Biochemist: This site sets a mixed problem. It has several acidic side chains, exposed strand backbone that can still hydrogen-bond, and a few aromatic rings at one side. A binder has to satisfy charge, backbone polarity and flat greasy surface all at once. The target is a pentapeptide repeat protein from Hafnia alvei, and the binder is a nanobody.
Target sequence: MCVIISGWLKILVIKLRYIYIKDEWMGITYNMIIEYKTYGHDDDVQEISSGDVLRYCDLKNISLDGGEFDNTFLSCEIEFCDLYWVLFNNCLFVDVRFCDCKFSGVSFISCRFINCDFVNCEFTQDNFNQLCSFTETIWFGCKVEHSNGLPDGV
Starting nanobody: QVQLVESGGGLVQAGDSLRLACAASGITLSKYPTGWFRQAPGKEREYIARIGAPGGRTYYADSVKGRYTISRDNAKNTAYLQMNSLKPEDTANYYCAAAGRPGNLKDEDDYDYWGQGTQVTVSS

Folding the sequences together gives this model.
Amino acid sequence: MCVIISGWLKILVIKLRYIYIKDEWMGITYNMIIEYKTYGHDDDVQEISSGDVLRYCDLKNISLDGGEFDNTFLSCEIEFCDLYWVLFNNCLFVDVRFCDCKFSGVSFISCRFINCDFVNCEFTQDNFNQLCSFTETIWFGCKVEHSNGLPDGV
Amino acid sequence: QVQLVESGGGLVQAGDSLRLACAASGITLSKYPTGWFRQAPGKEREYIARIGAPGGRTYYADSVKGRYTISRDNAKNTAYLQMNSLKPEDTANYYCAAAGRPGNLKDEDDYDYWGQGTQVTVSS
Repeated sequence: MCVIISGWLKILVIKLRYIYIKDEWMGITYNMIIEYKTYGHDDDVQEISSGDVLRYCDLKNISLDGGEFDNTFLSCEIEFCDLYWVLFNNCLFVDVRFCDCKFSGVSFISCRFINCDFVNCEFTQDNFNQLCSFTETIWFGCKVEHSNGLPDGV
Repeated sequence: QVQLVESGGGLVQAGDSLRLACAASGITLSKYPTGWFRQAPGKEREYIARIGAPGGRTYYADSVKGRYTISRDNAKNTAYLQMNSLKPEDTANYYCAAAGRPGNLKDEDDYDYWGQGTQVTVSS
């Protein structure tokens, strides 16, 4: 779980919570691994920075009107969230459980869902009758129960 | 034709309060996340606050949290920014805007409709 890499990739480990990822040709990019954290208030998700990796984390009862995530979610639970006009950009979801969530006019761009569960989730329209969009988004091994609005073949 | 018109700016003393209004025509503001931005001389435009479309959730930048309150009167198709405990650092042109697409909604590029601004000047 702890990775320290010198040279183009520098990983600072504080109780296994940091990965520094450097684009080999573009400079040093810093990403944190955040583990075992519960985000129970809308303001808490503002602490999530671009590129952060969330592992064994829970997002509970989060309501957003706008927002952007370009993060990796590993073995997380996302439950009772109400998201409107949020953008998920280049996100990776592995072994993530979505439960009792509502997505209204949400945009998924170049996302990957691997072994994710969707239980009682609704992907629905915004105030302009525009549905959620799934652009260049890939699905592998996902399970869908009592959920609406996901693309065919999920 | 969509139009957003800000009003209520002026010259005030540090510690004073001021209420800005953003009257909309040509759109129904309650359908759009509506934000306030400000631009101090020589600086980039800065996100301050927004009020969401469904449920009217409010969001604030750290620099104004606890001092500013955003609200919307749907019957008047008008958004408001109540500014309390004003500081000289709050001196800026204040703009209201309505969002046009999903996204961060803290970036001005997420907003399609803009007012012309109202000047707020806070003297020591």

Structural biologist: Numbering simply runs along each chain. The acids are the target's D42, D65, E68 and D82, and the rings are its Y84, W85 and F128. In the starting pose, the binder's K31 and Y32 in CDR1 lie against F128, and P33 against W85. From CDR2, R50 and Y59 reach the backbone around D65, R57 bonds to S63, and P54 covers Y84. In CDR3, P102 sits on W85, G103 pairs backbone to backbone with G67 and W85, and L105 rests on G66. All of these structures, and every verdict on stronger or weaker binding, come from computation; no experiment has checked them.

Biochemist: Take R50Y+G100L+R101Y, one edit in CDR2 and two in CDR3. Is that candidate worth synthesizing if I want tighter binding?

Structural biologist: No, it is predicted to bind far worse, so the starting design stays the running best. R50's side chain hydrogen-bonds to the backbone of the target's D65 and G66, while G100 and R101 only graze W85. The model can't place the three new side chains reliably. Losing R50's charge and hydrogen bonds beside an acid may be part of the cost, but the edits came together and can't be separated.

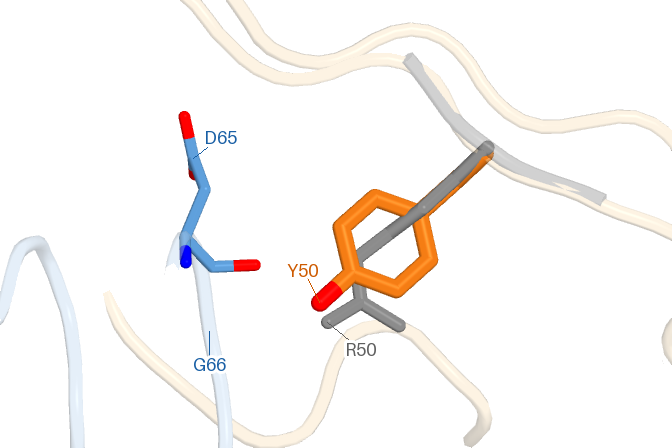
R50Y, with the target's D65 and G66; the old side chain is gray, the new one orange and the target's residues blue. Here and below, any dashes link polar atoms that lie close in one sampled model; the text counts only contacts that most of the models share.

Biochemist: Next, Y32K+Y59N+N104S, with one edit in each CDR. Pick a word for its binding: stronger or weaker?

Structural biologist: Weaker, by prediction, and the starting design is kept. Y32 lies on the target's F128. Y59 packs on D65 and hydrogen-bonds to its backbone, and N104 lightly touches G66, G67 and E68. The replacements have no dependable modelled position. Two aromatic rings disappear at once, which plausibly hurts, though the share of each edit is unknown.

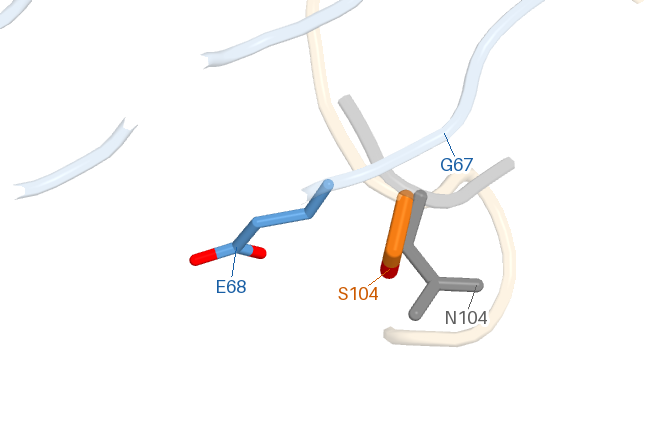
N104S, with the target's G67 and E68.

Biochemist: What about G55R+R57K+L105F, two edits in CDR2 and one in CDR3? A stronger or a weaker candidate?

Structural biologist: Stronger, according to the model, and it becomes the running best. G55 had no steady contact. R55 forms salt bridges with the target's D65 and D82, and its side chain hydrogen-bonds to the backbone of L64 and D82. K57 gives up R57's bond to the S63 side chain, but bonds to the S63 backbone and gains a salt bridge with D42. F105 covers W85 as well as G66. There are costs: A53 loses a backbone hydrogen bond to D65, and the binder's D110 now sits near E68, like charge facing like. Positive charge among the acids probably helps, but this candidate alone can't say which edit matters.

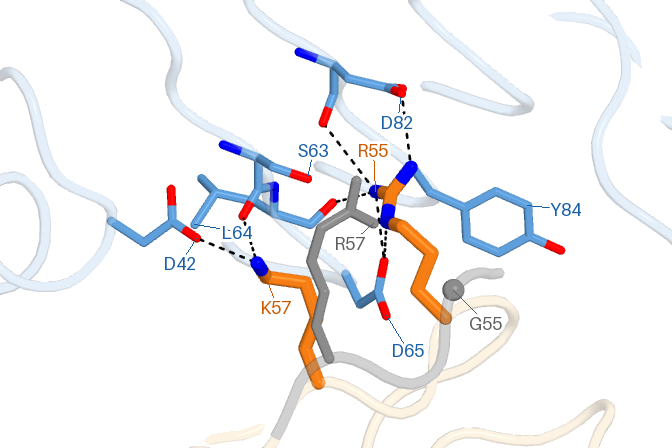
G55R and R57K, with the target's D42, S63, L64, D65, D82 and Y84.

Biochemist: Then R55L on its own, in that new background. Does the binder attach better than before?

Structural biologist: No, it is predicted to attach far less well, and R55 stays. L55 still packs on the target's S63 and D65 and keeps its own backbone hydrogen bond to D65, and neighbouring G56 even adds another. What goes is both salt bridges and the side chain's hydrogen bonds to L64 and D82. A neutral leucine can't pair with two aspartates, which likely explains the predicted drop. As a single edit, this does isolate the value of R55.

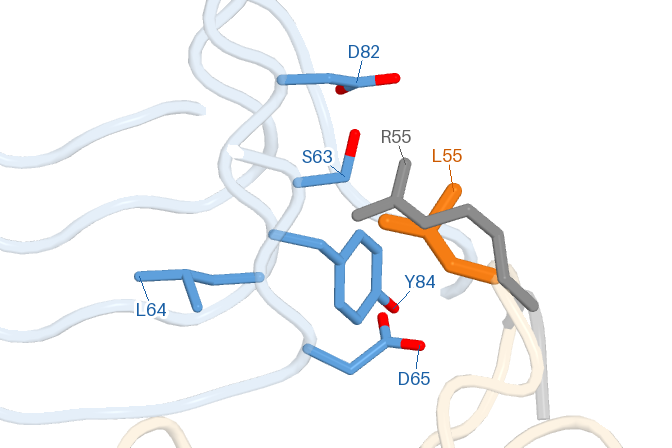
R55L, with the target's S63, L64, D65, D82 and Y84.

Biochemist: D107S, in CDR3. Harmful or helpful to the complex?

Structural biologist: Neither; the computed binding is about the same, and D107 is retained. Neither side chain steadily touches the target. Around them, D110 is no longer close to E68, G56 gains a backbone hydrogen bond to D65, and N104 packs on G67 and bonds to E68. That looks like a gain on paper, yet the prediction shows none, and the contacts don't explain why.

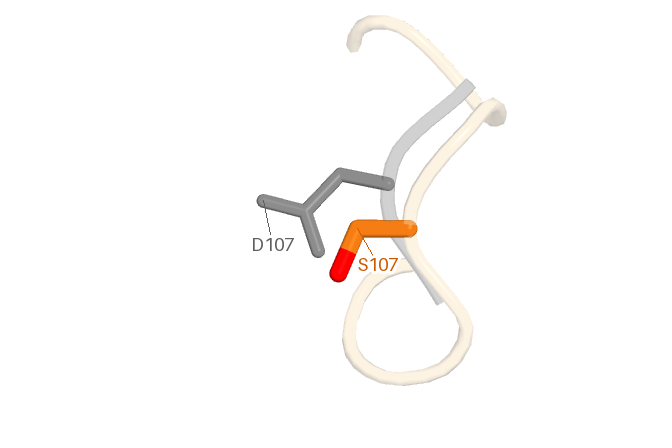
D107S, with no target residue close enough to be drawn.

Biochemist: If I introduce P102L, also in CDR3, does binding go down?

Structural biologist: No, it is expected to hold steady, and P102 is kept. P102 rests on the target's W85 and S107; L102 rests on L87 and S107 instead. Meanwhile R101 moves onto W85 and F128, and N104 onto G67. One greasy side chain has replaced another, and R101 may be covering the tryptophan that the proline left.

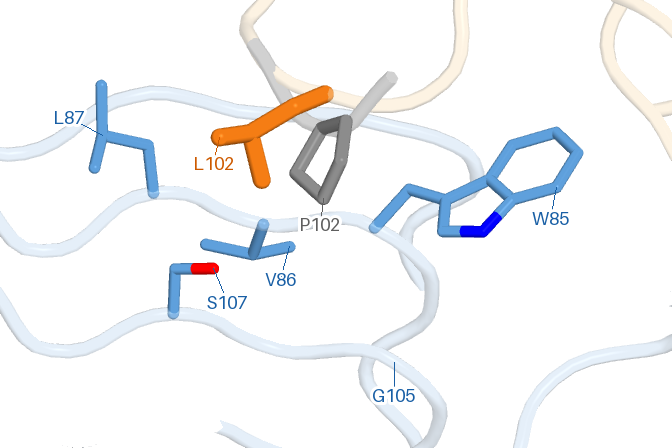
P102L, with the target's W85, V86, L87, G105 and S107.

Biochemist: K31M+R50K+P102A touches all three loops. Worth synthesizing?

Structural biologist: Probably not; binding is predicted to be far worse, and the running best is unchanged. M31 still packs on the target's F128 and gains a backbone hydrogen bond to N127. K50, though, only grazes D65 and G66, where R50 hydrogen-bonds to the D65 backbone. A102 keeps W85 but loses S107. New packing by P54 on N127 and N104 on G67 doesn't make up for it in the prediction. Lysine keeps the charge but has fewer groups to hydrogen-bond with, a possible reason, though three edits are mixed here.

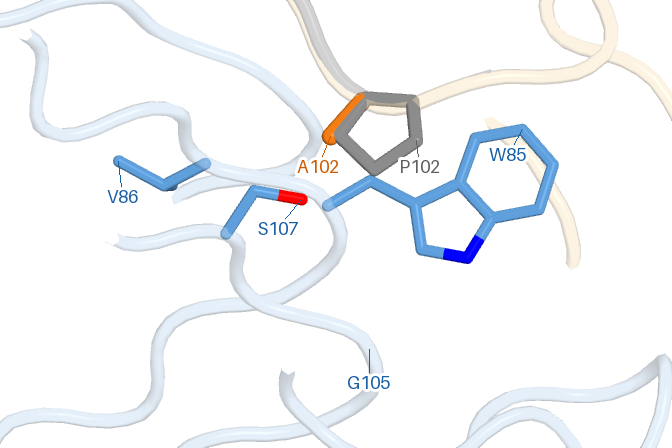
P102A, with the target's W85, V86, G105 and S107.

Biochemist: K57R+K106I, one in CDR2 and one in CDR3. Stronger or weaker?

Structural biologist: Weaker, the model says, so both lysines stay. R57 keeps the salt bridge with the target's D42 and the packing on S63 and D65, but loses the hydrogen bond to the S63 backbone. Position 106 has no steady contact before or after, and N104 picks up packing on G67. The lost hydrogen bond is the likeliest visible cause, but K106I can't be ruled out.

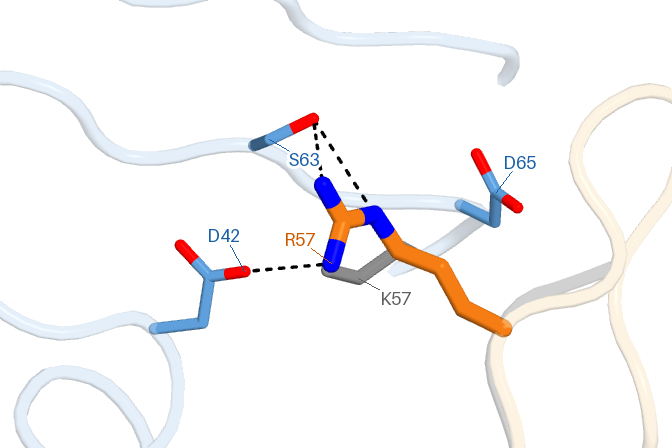
K57R, with the target's D42, S63 and D65.

Biochemist: R101I alone, in CDR3. Would it be a stronger or a weaker candidate?

Structural biologist: Weaker, it seems from the prediction, and R101 is kept. Both side chains merely graze the target's W85, so the direct contact says little. Elsewhere, K31 gains a backbone hydrogen bond to N127, N104 packs on G67, and D110 moves away from E68. Against that, G103 loses its backbone hydrogen bond with W85, which may be what tips the balance.

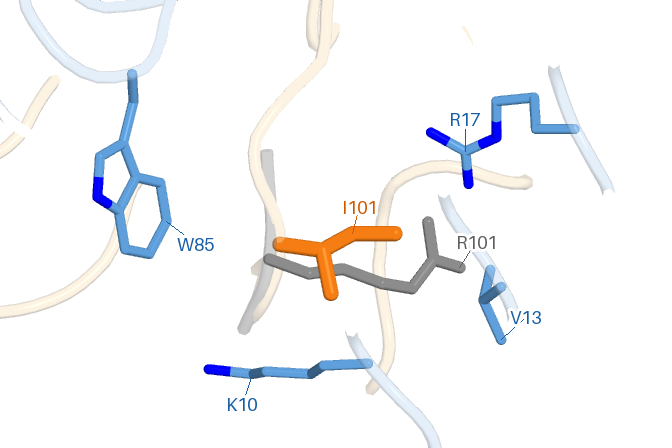
R101I, with the target's K10, V13, R17 and W85.

Biochemist: P33E+F105G, in CDR1 and CDR3. Does the binder attach better than before?

Structural biologist: Yes, it is predicted to attach better, and it becomes the running best. That is surprising at first sight, because P33's packing on the target's W85 shrinks to a light touch and F105's packing on G66 and W85 vanishes. R55 also stops packing on D65. In return, K31 and G56 gain backbone hydrogen bonds to N127 and D65, N104 bonds to E68, and D110 no longer crowds E68. Removing the bulky ring at 105 may let the neighbours settle closer, but the two edits aren't separated.

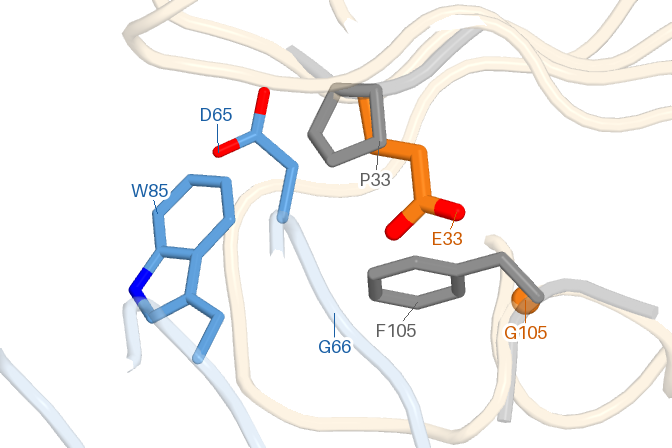
P33E and F105G, with the target's D65, G66 and W85.

Biochemist: R50A+Y59D, both in CDR2. Harmful or helpful?

Structural biologist: Harmful, and by a large margin in the prediction; R50 and Y59 remain. Both original side chains hydrogen-bond to the backbone of the target's D65, and neither replacement has a trustworthy position. An aspartate at 59 would bring negative charge towards D65, which probably repels it, but the loss of R50 is mixed in.

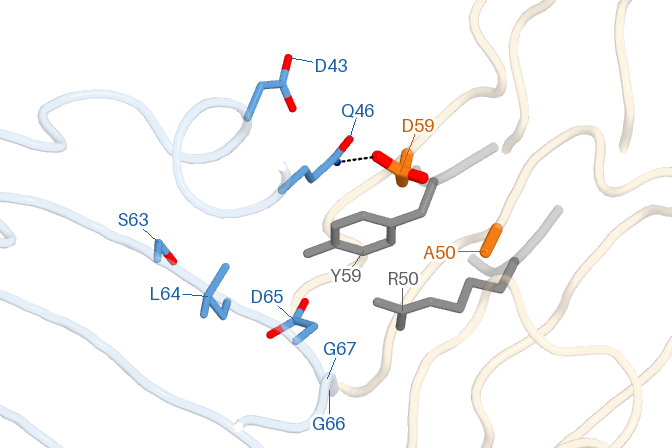
R50A and Y59D, with the target's D43, Q46, S63, L64, D65, G66 and G67.

Biochemist: Back to CDR1 with E33A. Does binding go down?

Structural biologist: No, it is predicted to go up, and A33 joins the running best. Here the contacts give no explanation: both side chains only brush the target's W85, and nothing else changes noticeably. One inference is that a negative charge is unwelcome near so acidic a site, and alanine removes it.

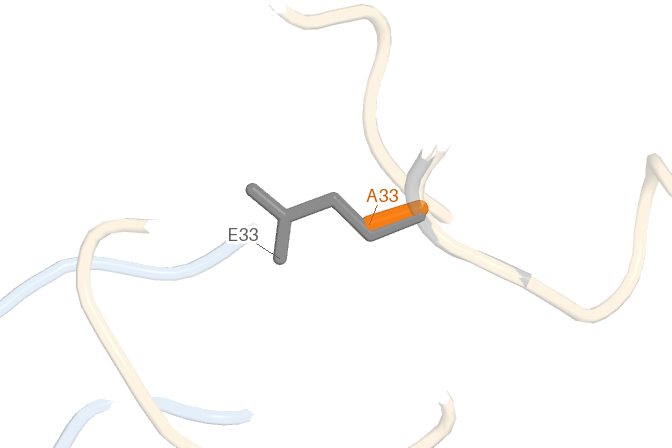
E33A, with no target residue close enough to be drawn.

Biochemist: G103D, at the CDR3 glycine that pairs with the target strand. Worth synthesizing?

Structural biologist: No, it is predicted to bind less tightly, so the glycine stays. G103 shares backbone hydrogen bonds with the target's G67 and W85. D103 loses them and packs on L87 instead. K57 loses its bond to the S63 backbone, P102 its contact with S107, and N104 its packing on G67, while R101 gains packing on W85 and the target's G105. A side chain where there was none likely keeps the two backbones from pairing.

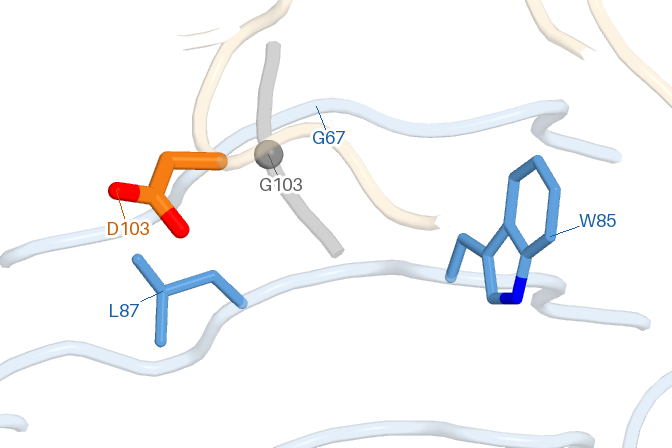
G103D, with the target's G67, W85 and L87.

Biochemist: P54G+P102G+N104I, one edit in CDR2 and two in CDR3. Pick a word: stronger or weaker?

Structural biologist: Weaker, and far weaker as modelled; the running best stands. P54 packs on the target's Y84, P102 on W85 and S107, and N104 on G67 and E68 with a hydrogen bond to E68. None of the new residues is placed with confidence. Glycine offers no side chain to pack and isoleucine can't hydrogen-bond to E68, so each edit could plausibly cost something.

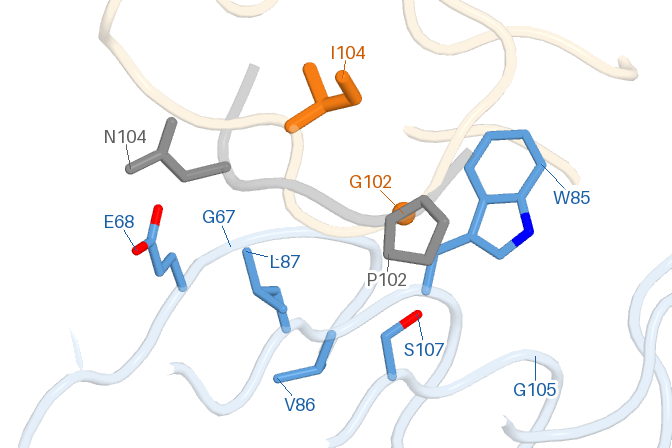
P102G and N104I, with the target's G67, E68, W85, V86, L87, G105 and S107.

Biochemist: A99G+G100L+G103S, all in CDR3. A stronger or a weaker candidate?

Structural biologist: Weaker, with a large predicted loss, and all three originals stay. A99 grazes the target's W85, G100 grazes W85 and F128, and G103 supplies the backbone pairing with G67 and W85. The replacements can't be placed reliably. Added bulk at two glycines may be the trouble, though no single edit can be blamed.

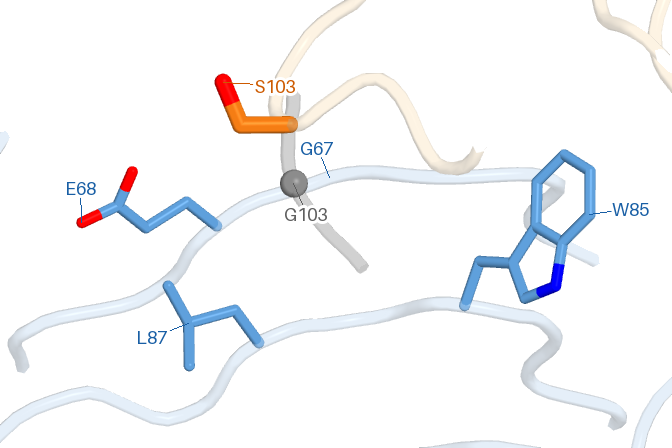
G103S, with the target's G67, E68, W85 and L87.

Biochemist: P102I, by itself. Does the binder attach better?

Structural biologist: No, it is expected to attach less well, and P102 stays. I102 still packs on the target's W85 but leaves S107, and N104 loses its packing on G67. R101 compensates in part, packing on W85 and the target's G105 and hydrogen-bonding to the G105 backbone. Leucine, tried in an earlier background, kept S107 and came out even in the prediction, so losing that contact may matter.

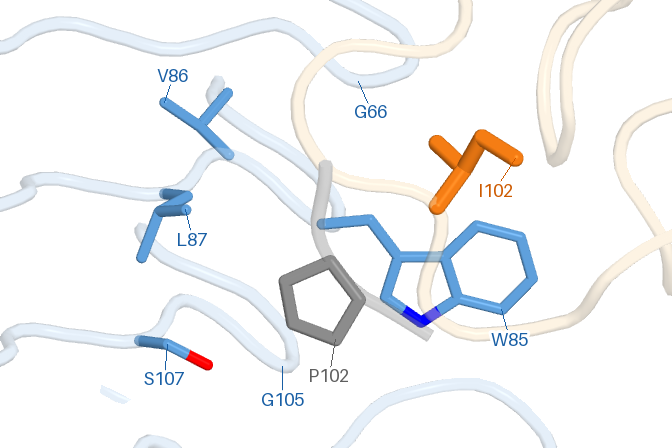
P102I, with the target's G66, W85, V86, L87, G105 and S107.

Biochemist: Y59A+G100E, in CDR2 and CDR3. Harmful or helpful?

Structural biologist: Harmful, with a large computed drop, so neither edit is adopted. Y59 packs on the target's Q46 and D65 and hydrogen-bonds to the D65 backbone; A59 touches nothing steadily. E100 does pack on W85 and F128, and R55 and R101 gain contacts too. But K31 loses its packing on N127, P102 its contact with S107, and G103 its hydrogen bond with W85. Alanine has neither tyrosine's ring nor its hydroxyl, a likely part of the loss, with G100E's share unknown.

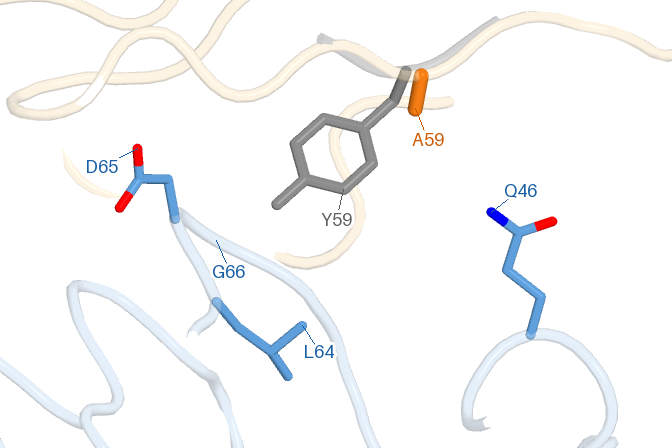
Y59A, with the target's Q46, L64, D65 and G66.

Biochemist: And K31R+N104G, in CDR1 and CDR3. Does binding go down?

Structural biologist: Yes, it is predicted to drop a long way, and K31 and N104 are kept. R31 still packs on the target's F128 and reaches the N127 backbone with its side chain, but loses K31's own backbone hydrogen bond and its packing on N127. G104 only grazes G67 and E68. Glycine has no side chain to hydrogen-bond with E68, which may account for much of this, but the pair isn't separated.

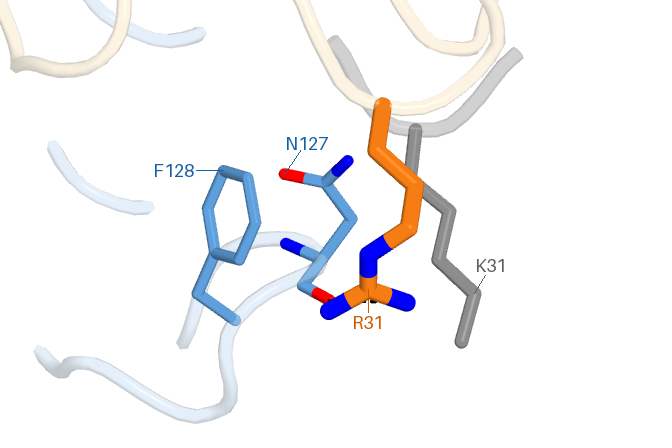
K31R, with the target's N127 and F128.

Biochemist: So which candidate is the overall best?

Structural biologist: The one that took E33A. It differs from the start by P33A, G55R, R57K and L105G, and is predicted to bind far better than the start.
Best design: QVQLVESGGGLVQAGDSLRLACAASGITLSKYATGWFRQAPGKEREYIARIGAPRGKTYYADSVKGRYTISRDNAKNTAYLQMNSLKPEDTANYYCAAAGRPGNGKDEDDYDYWGQGTQVTVSS

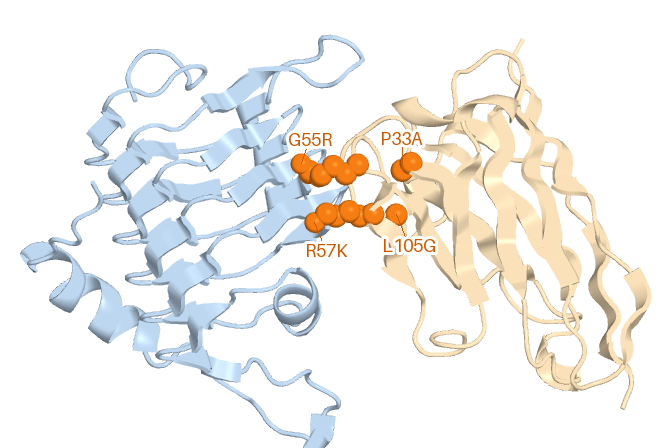
The whole final complex, with the target in pale blue, the binder in pale orange, and the side chains that differ from the start as orange spheres.

Biochemist: What does this target want from a binder, then?

Structural biologist: The predictions favor positive charge in CDR2, facing the acids. R55 is the clearest case, because R55L alone brings a large predicted loss: the arginine pairs with the target's D65 and D82. K57 pairs with D42, and lysine looks better than arginine there, though both comparisons included other edits. R50 and Y59 hydrogen-bond to the D65 backbone; every candidate that changed either one was predicted to be weaker, but always alongside other edits.

For CDR3, they favor glycine at 103, where aspartate alone is predicted to weaken binding, and a compact greasy residue at 102 that reaches W85 or its neighbour L87 while keeping S107. Proline does this, leucine came out even, and isoleucine was predicted to be worse. N104, which hydrogen-bonds to E68, and K31 and Y32, which lie by F128, also look worth keeping, with less certainty because they were never tested alone.

Biochemist: And what should I avoid?

Structural biologist: The predictions speak against negative charge at 33, where alanine comes out ahead of glutamate, and probably at 59 too. They also disfavor swapping R101 for isoleucine, and advise caution about bulk at G100, which appeared only in groups predicted to lose. Don't assume more greasy contact is better: position 105 went from leucine to phenylalanine to glycine, each time within a group predicted to improve. And don't judge by contacts alone, since D107S improved several and gained nothing in predicted binding.